The starting design is a nanobody modelled against YhbY, a bacterial RNA-binding protein involved in ribosome assembly. It sits across two helices and their adjoining loops, using all three CDRs.

Target sequence: MLTSKQRSNLKALAANLQPVAQVGKGGVNENMVKSLSDALEARELIKISVLTNAENEAKETGAALAEALKADCVAVIGRKVILYRRSSRKDFEHVEF

Starting nanobody: QVQLVESGGALVQPGGSLRLSCAASGFTFSILVMRWYRQAPGKEREWVAGMYGYNGDTSYEDSVKGRFTISRDDARNTVYLQMNSLKPEDTAVYYCNVFGSRRYWGQGTQVTVSS

The two are predicted to dock like this:
């Protein structure tokens, strides 16, 4: 579980990230979760947009994604969700925070 | 209407086996996480086993590791708990829990391990 300091540091690192995916009317499904898992393995820290036509609010979507992915929901800012998960790839240069 | 119906609970002797089933119906969403919980008389409900949909990873409470196996049949929209080497301490009502857009619980099935 991330501490408040760790969340603040990760939030700062994520400030200028472009969203890697959008959650829309179809909501969160298994194929999206698989795709986001690949993104987390590649980048560890990602941003997702929750569209205005989405089934659930951004906070609820962030919580659902974090649970389904074994990830941390770093922050929800407006309609952006920031997720972190340490990559399992060998020789990966991990994000320091 | 979303429904989870557990079945397979029974009275069994120590050392025996049971397979619990959790049939899910009425879903308009993806099931993302599947879990089994149990509640013994006079105790709080406790987590037993879980499975993540996206990669199939499973996890178990320490006292059931090696004895219990969670699995699923996507074609039948059913989650299973295979319970082997049952002990009197496993006596409880077993509950299925699934997570998708929200969390859903079944009504429970009674497992009794006794001579």
């Amino acid at each position: 579980m991330l501490t408040s300091k760790q969340r603040s540091n990760l939030k700062a690192l994520a400030a200028n990230l472009q969203p890697v995916a959008q959650v829309g009317k179809g909501g969160v499904n298994e194929n999206m979760v698989k795709s986001l898992s690949d993104a987390l393995e590649a980048r560890e820290l990602i941003k997702i947009s929750v569209l205005t036509n989405a089934e659930n609010e951004a906070k609820e979507t962030g919580a659902a994604l974090a649970e389904a992915l074994k990830a941390d929901c770093v922050a929800v800012i407006g309609r952006k969700v920031i997720l972190y998960r340490r990559s399992s790839r060998k020789d990966f240069e991990h994000v320091e925070f | 209407q979303v429904q989870l119906v557990e079945s397979g609970g029974a009275l069994v002797q120590p050392g025996g086996s049971l397979r619990l089933s959790c049939a899910a119906s009425g879903f308009t969403f993806s099931i993302l996480v599947m879990r089994w919980y149990r509640q013994a008389p006079g105790k709080e409900r406790e987590w037993v086993a879980g499975m993540y949909g996206y990669n199939g990873d499973t996890s178990y409470e320490d006292s059931v590791k090696g004895r219990f196996t969670i699995s699923r049949d996507d074609a039948r929209n059913t989650v299973y708990l295979q319970m082997n080497s049952l002990k009197p301490e496993d006596t409880a009502v077993y509950y299925c829990n699934v997570f998708g857009s929200r969390r859903y619980w079944g009504q429970g099935t009674q497992v009794t391990v006794s001579s």

Numbering is sequential along each chain, with no antibody scheme applied. Every structure and binding outcome here comes from computation rather than experiment.

In CDR1, S30 and L32 rest against target N29, and L32 also reaches A68. In CDR2, Y52 lies on target A68 and K70, while Y54 contacts V33, K34, S37, A68 and L69 and hydrogen-bonds to R85 and, through backbone, E30. F99 of CDR3 covers target A64 and E67. Salt bridges join binder R35 and R103 to E67, D57 to K70, and framework R72 to E30. This design is the current lead at the outset.

Predicted engagement of the target by the L32V/Y52A mutant wanes. The model no longer places the nanobody with confidence, so there are no new contacts to read. Both mutations shorten side chains that touch target A68, which plausibly removes support there, but their effects cannot be separated.

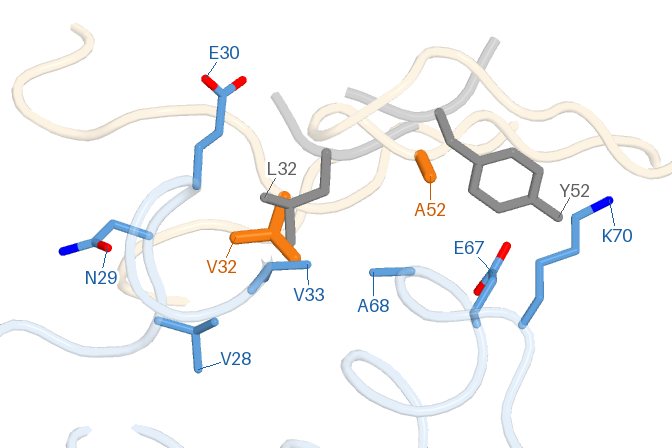
L32V/Y52A near target N29, A68 and K70, with old side chains in gray, new ones in orange and target residues in blue. Dashes in these pictures mark polar contacts in a single prediction; the text goes by what most predictions agree on, which may be fewer bonds.

For G53V in CDR2, the computed binding verdict is favorable. Glycine only grazes target E30, whereas valine packs against it, probably filling space beside the glutamate's aliphatic stem. Binder L32 also picks up target V28, although Y54 lets go of K34. This mutant becomes the current lead.

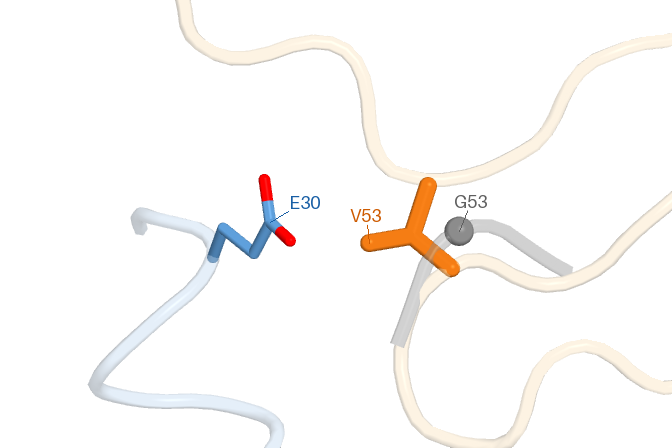
G53V beside target E30.

Next is Y52R, and predicted affinity worsens. Arginine keeps the tyrosine's contacts with target A68 and K70 and adds a hydrogen bond to the E67 backbone, but it puts a positive charge beside K70, and the salt bridge from binder D57 to that lysine disappears. Repulsion seems to outweigh the gains, which include Y54 touching target K34 and hydrogen-bonding to S37.

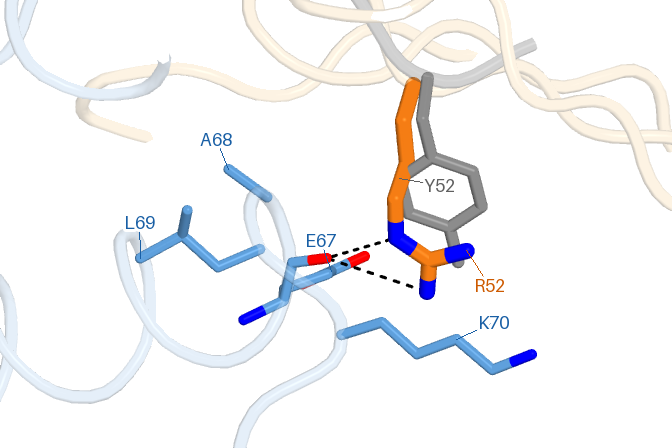
Y52R with target E67, A68, L69 and K70.

In CDR3, R103H leaves expected affinity essentially unaltered. A hydrogen bond to target E67 replaces the salt bridge, suggesting that a polar partner is enough here, perhaps because binder R35 already offers E67 a countercharge. The current lead keeps its arginine.

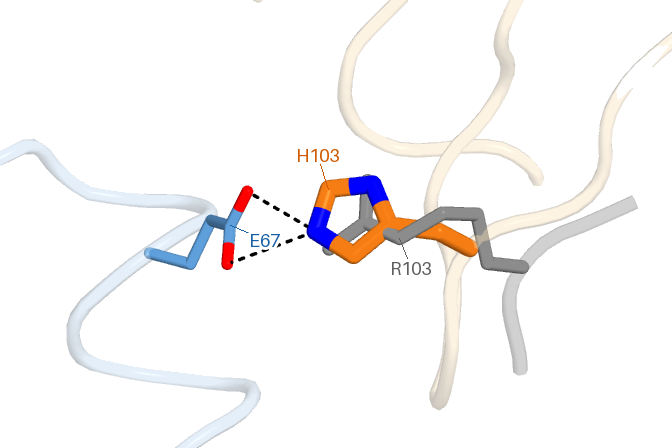
R103H next to target E67.

With S30Y/F99Y, modelled engagement weakens. Y30 touches target N29 as the serine did, and Y99 covers A64 and E67 as the phenylalanine did, while binder L32 loses N29. The added bulk and polarity find no new partners, though the contacts do not reveal which mutation is costly.

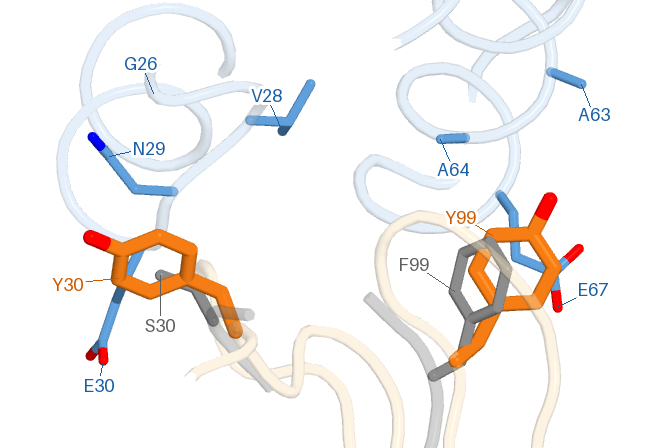
S30Y/F99Y with target V28, N29, E30, A64 and E67.

Looking at Y52F, the predicted verdict is neutral. Phenylalanine lies on target A68 and K70 just as tyrosine does, so the ring appears to do the work and the hydroxyl looks dispensable. The current lead retains Y52.

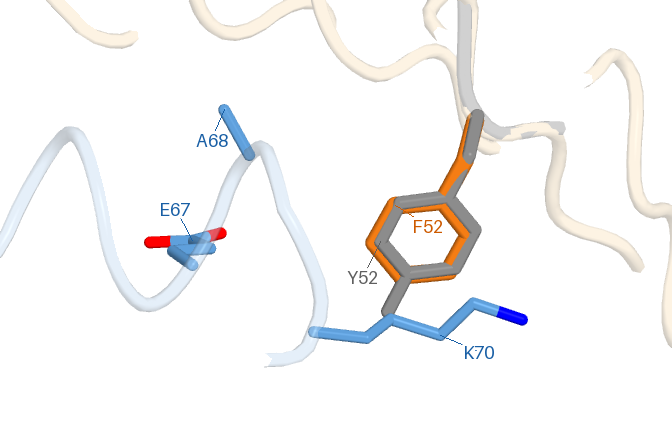
Y52F with target E67, A68 and K70.

Then comes F99G, for which computed affinity falls. Without a side chain, position 99 has no lasting contact with the target, leaving its patch on A64 and E67 uncovered, and binder Y52 slips off A68. This stretch of helix seems to need nonpolar cover, and glycine may loosen CDR3 as well.

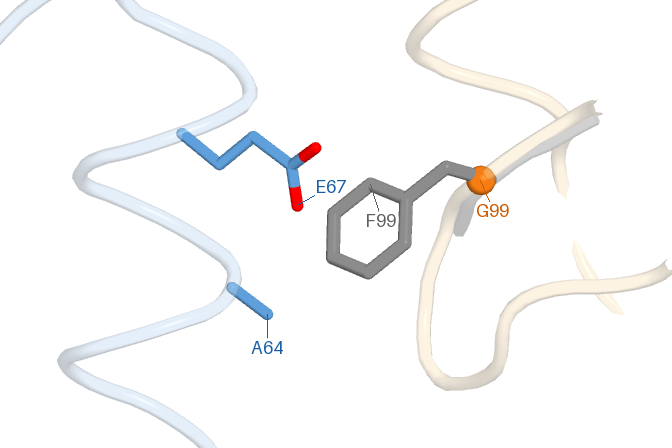
F99G opposite target A64 and E67.

The F99L/R103H pair greatly increases predicted affinity. Leucine keeps the contacts with target A64 and E67 and extends to A68, while histidine again trades the E67 salt bridge for a hydrogen bond. Since R103H was neutral alone, leucine is the likely source of the gain, although the two could cooperate. Alanines leave a shallow nonpolar surface on a helix, which a branched side chain may fit more closely than a flat ring. Both mutations enter the current lead.

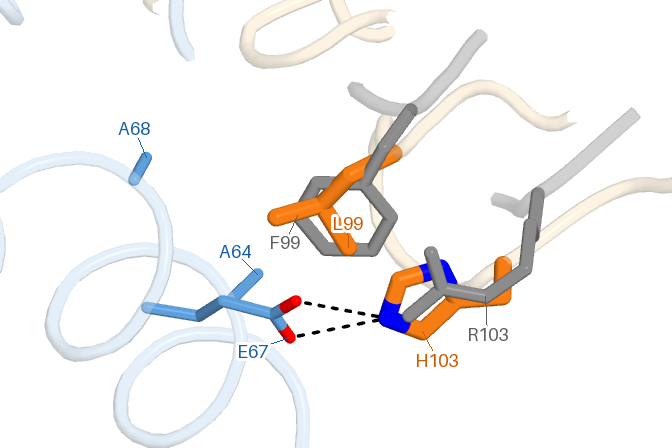
F99L/R103H with target A64, E67 and A68.

Predicted engagement by the Y54F/N55L mutant drops sharply. In the current lead, Y54 lies against target V33, S37, L69 and K70, whereas F54 touches only E30 and V33. L55 packs against L69 and K70, where asparagine merely brushed the lysine. Binder S30 exchanges its N29 contact for a hydrogen bond to the target V28 backbone, L32 loses target V33, and V53 loses E30. The interface appears to resettle less snugly, but either the missing hydroxyl or the new leucine could be responsible.

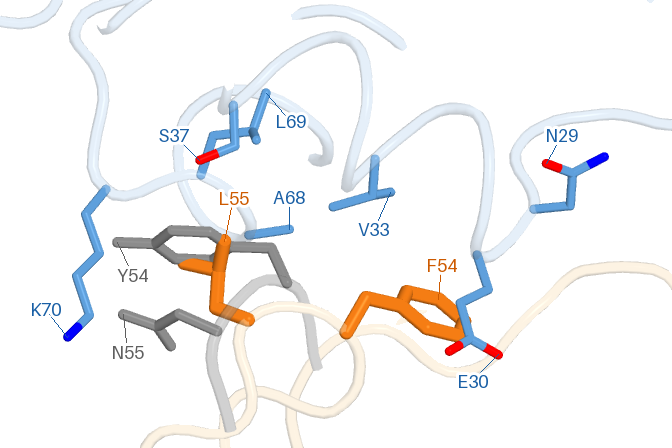
Y54F/N55L among target E30, V33, S37, L69 and K70.

For L99Q, the computed verdict is strongly unfavorable. Glutamine still touches target E67 and hydrogen-bonds to the A64 backbone, but it gives up leucine's packing on A64 and A68. An amide is costly to strip of water, and that bond apparently does not repay the lost hydrophobic contact.

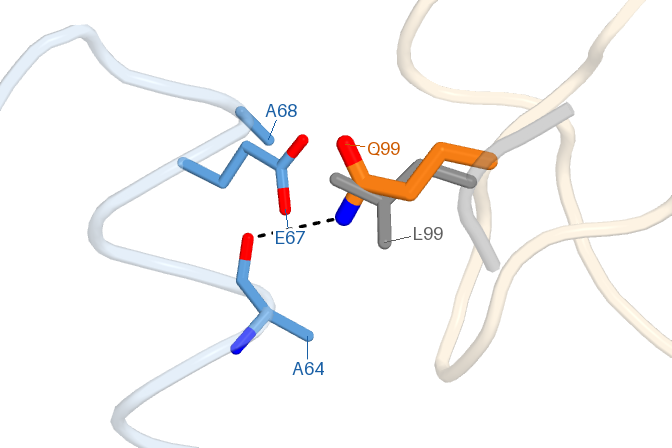
L99Q with target A64, E67 and A68.

Y54D/L99I follows, and expected affinity is much worse. No reliable binding pose emerges. Aspartate replaces a ring that lay against target V33 and L69 with a short, charged group, and isoleucine branches closer to the backbone than the leucine that covered A64, E67 and A68. Either could disturb the fit, so isoleucine cannot be judged on its own.

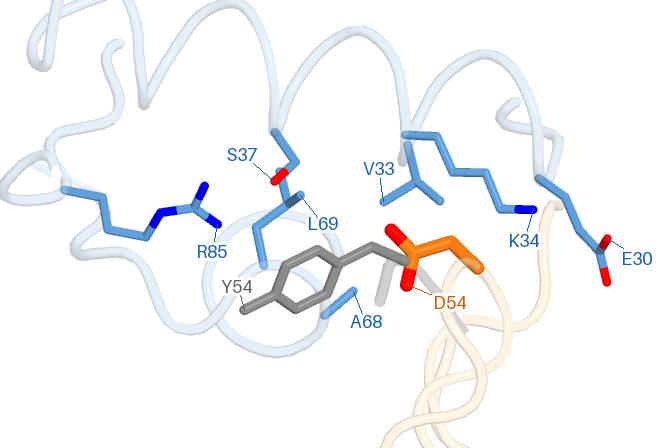
Y54D, with the mutant laid onto the earlier design's pose, near target V33, K34, S37, L69 and R85.

Within CDR1, T28S/S30G increases modelled affinity. S28 preserves the threonine's hydrogen bond to target E55. S30 had been touching N29 and making a main-chain hydrogen bond with target V28, which G30 only skims. The gain appears between the two mutations: binder F29 now makes a main-chain bond with V28 and packs against T61 and A64. Smaller neighbors and glycine's flexibility may let that ring settle in, though neither mutation is tested alone. The pair is carried into the current lead.

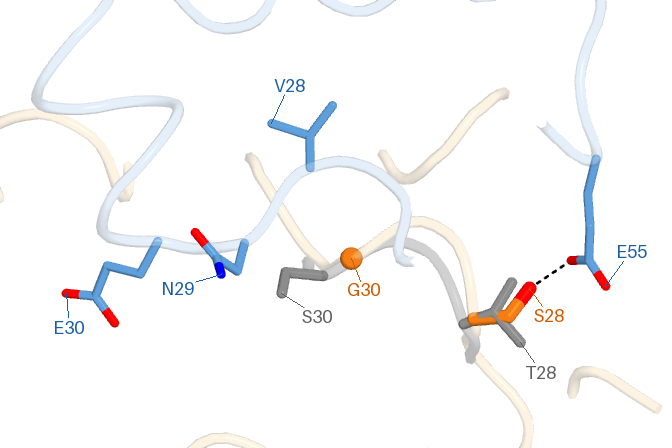
T28S/S30G with target V28, N29, E30 and E55.

With Y52K/S101R, predicted engagement falls steeply. The nanobody has no dependable placement, so any explanation rests on the old contacts. Lysine replaces the ring beside target A68 and the positively charged K70. In CDR3, arginine replaces a small serine that hydrogen-bonds to target N56 and nestles against N56 and E60, where a long side chain may not fit despite the nearby acid. The damage cannot be apportioned from this mutant.

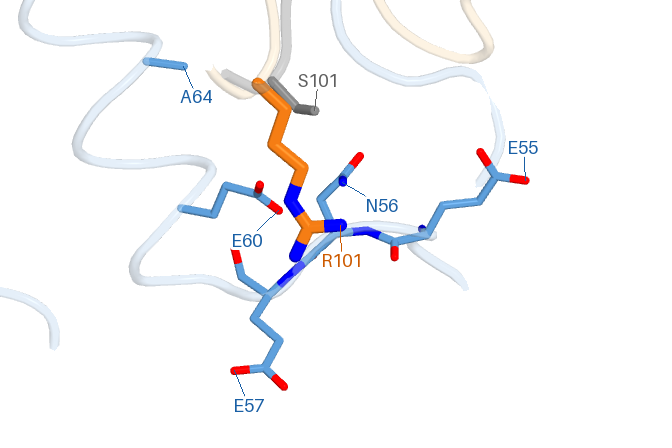
S101R, with the mutant laid onto the earlier design's pose, near target E55, N56, E57 and E60.

Turning to G30N, the computed verdict is unfavorable. Asparagine does more locally than glycine, touching target N29 and hydrogen-bonding to the V28 backbone. However, binder F29 loses both its main-chain bond and its packing with V28, and S28 loses E55. Glycine's value thus seems to lie in the loop arrangement it allows its neighbors.

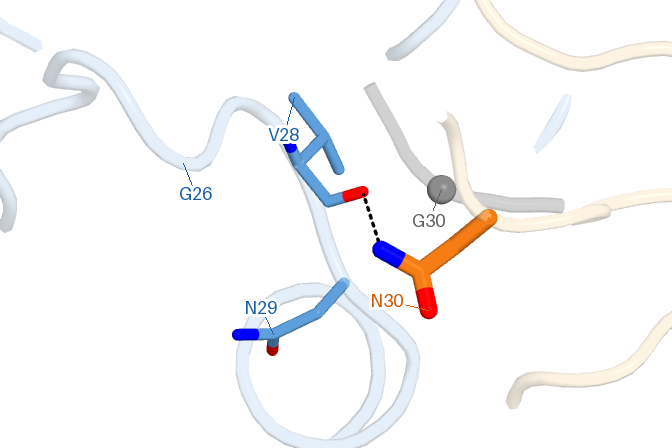
G30N with target G26, V28 and N29.

Next, Y52K is tried alone, and predicted affinity is far lower. Lysine loses the ring's contact with target A68 and sits against K70, bringing like charges together. The D57 salt bridge and Y54's contact with K70 both go, and binder L32 shifts from target V33 to A64. Together with Y52R, this points to repulsion at position 52, and this mutation may be enough to explain the Y52K/S101R result.

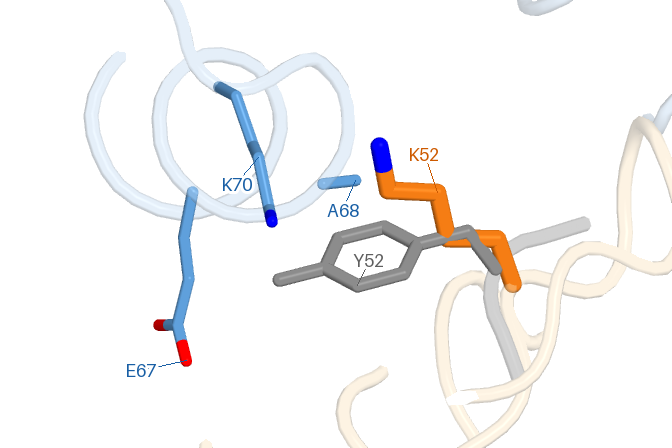
Y52K with target E67, A68 and K70.

In CDR3, the L99F reversion greatly decreases expected affinity. The ring covers target A64 and E67 but misses A68, and the effect spreads to CDR1, where S28 loses E55 and F29 loses its bond and packing with target V28. New contacts from binder L32 to N29 and E30, and a Y54 hydrogen bond to R85, do not compensate. With H103 unchanged, this isolates leucine's advantage, which probably includes seating the whole nanobody so that CDR1 can engage.

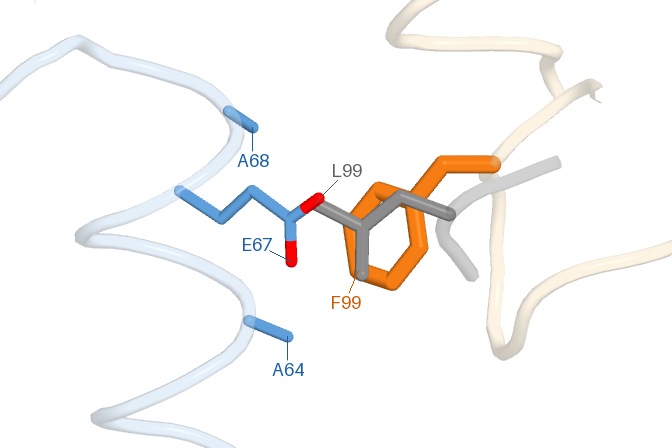
L99F with target A64, E67 and A68.

The best design overall is therefore the one carrying T28S/S30G/G53V/F99L/R103H. It has a confidently modelled interface and is predicted to bind far better than the starting nanobody.

Final sequence: QVQLVESGGALVQPGGSLRLSCAASGFSFGILVMRWYRQAPGKEREWVAGMYVYNGDTSYEDSVKGRFTISRDDARNTVYLQMNSLKPEDTAVYYCNVLGSRHYWGQGTQVTVSS

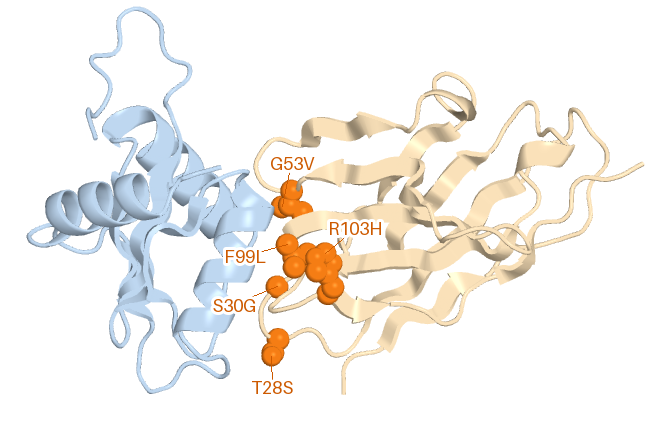
The whole final complex, with the target pale blue, the binder pale orange and side chains that differ from the start as orange spheres.

Against this target, the predictions favor close nonpolar cover of the helix face around A64 and A68. Leucine at binder position 99 is the clearest preference, ahead of phenylalanine, with glutamine and glycine both unfavorable. Position 52 suits an uncharged aromatic ring, tyrosine or phenylalanine, over target A68 and K70, and valine suits position 53 beside E30. In CDR1, serine at 28 with glycine at 30 lets F29 reach target V28, T61 and A64. L32, Y54 and S101 are best kept, with the caveat that each was changed only alongside another mutation.

Around this core, the favored design pairs binder R35 with target E67, D57 with K70, and framework R72 and R76 with E30, though these pairs are not tested directly. Position 103 can meet E67 with either histidine or arginine. The predictions argue against a positive charge at 52, shrinking 99 to glycine or making it polar, and any new hydrogen bond that costs hydrophobic packing or pulls CDR1 off target V28.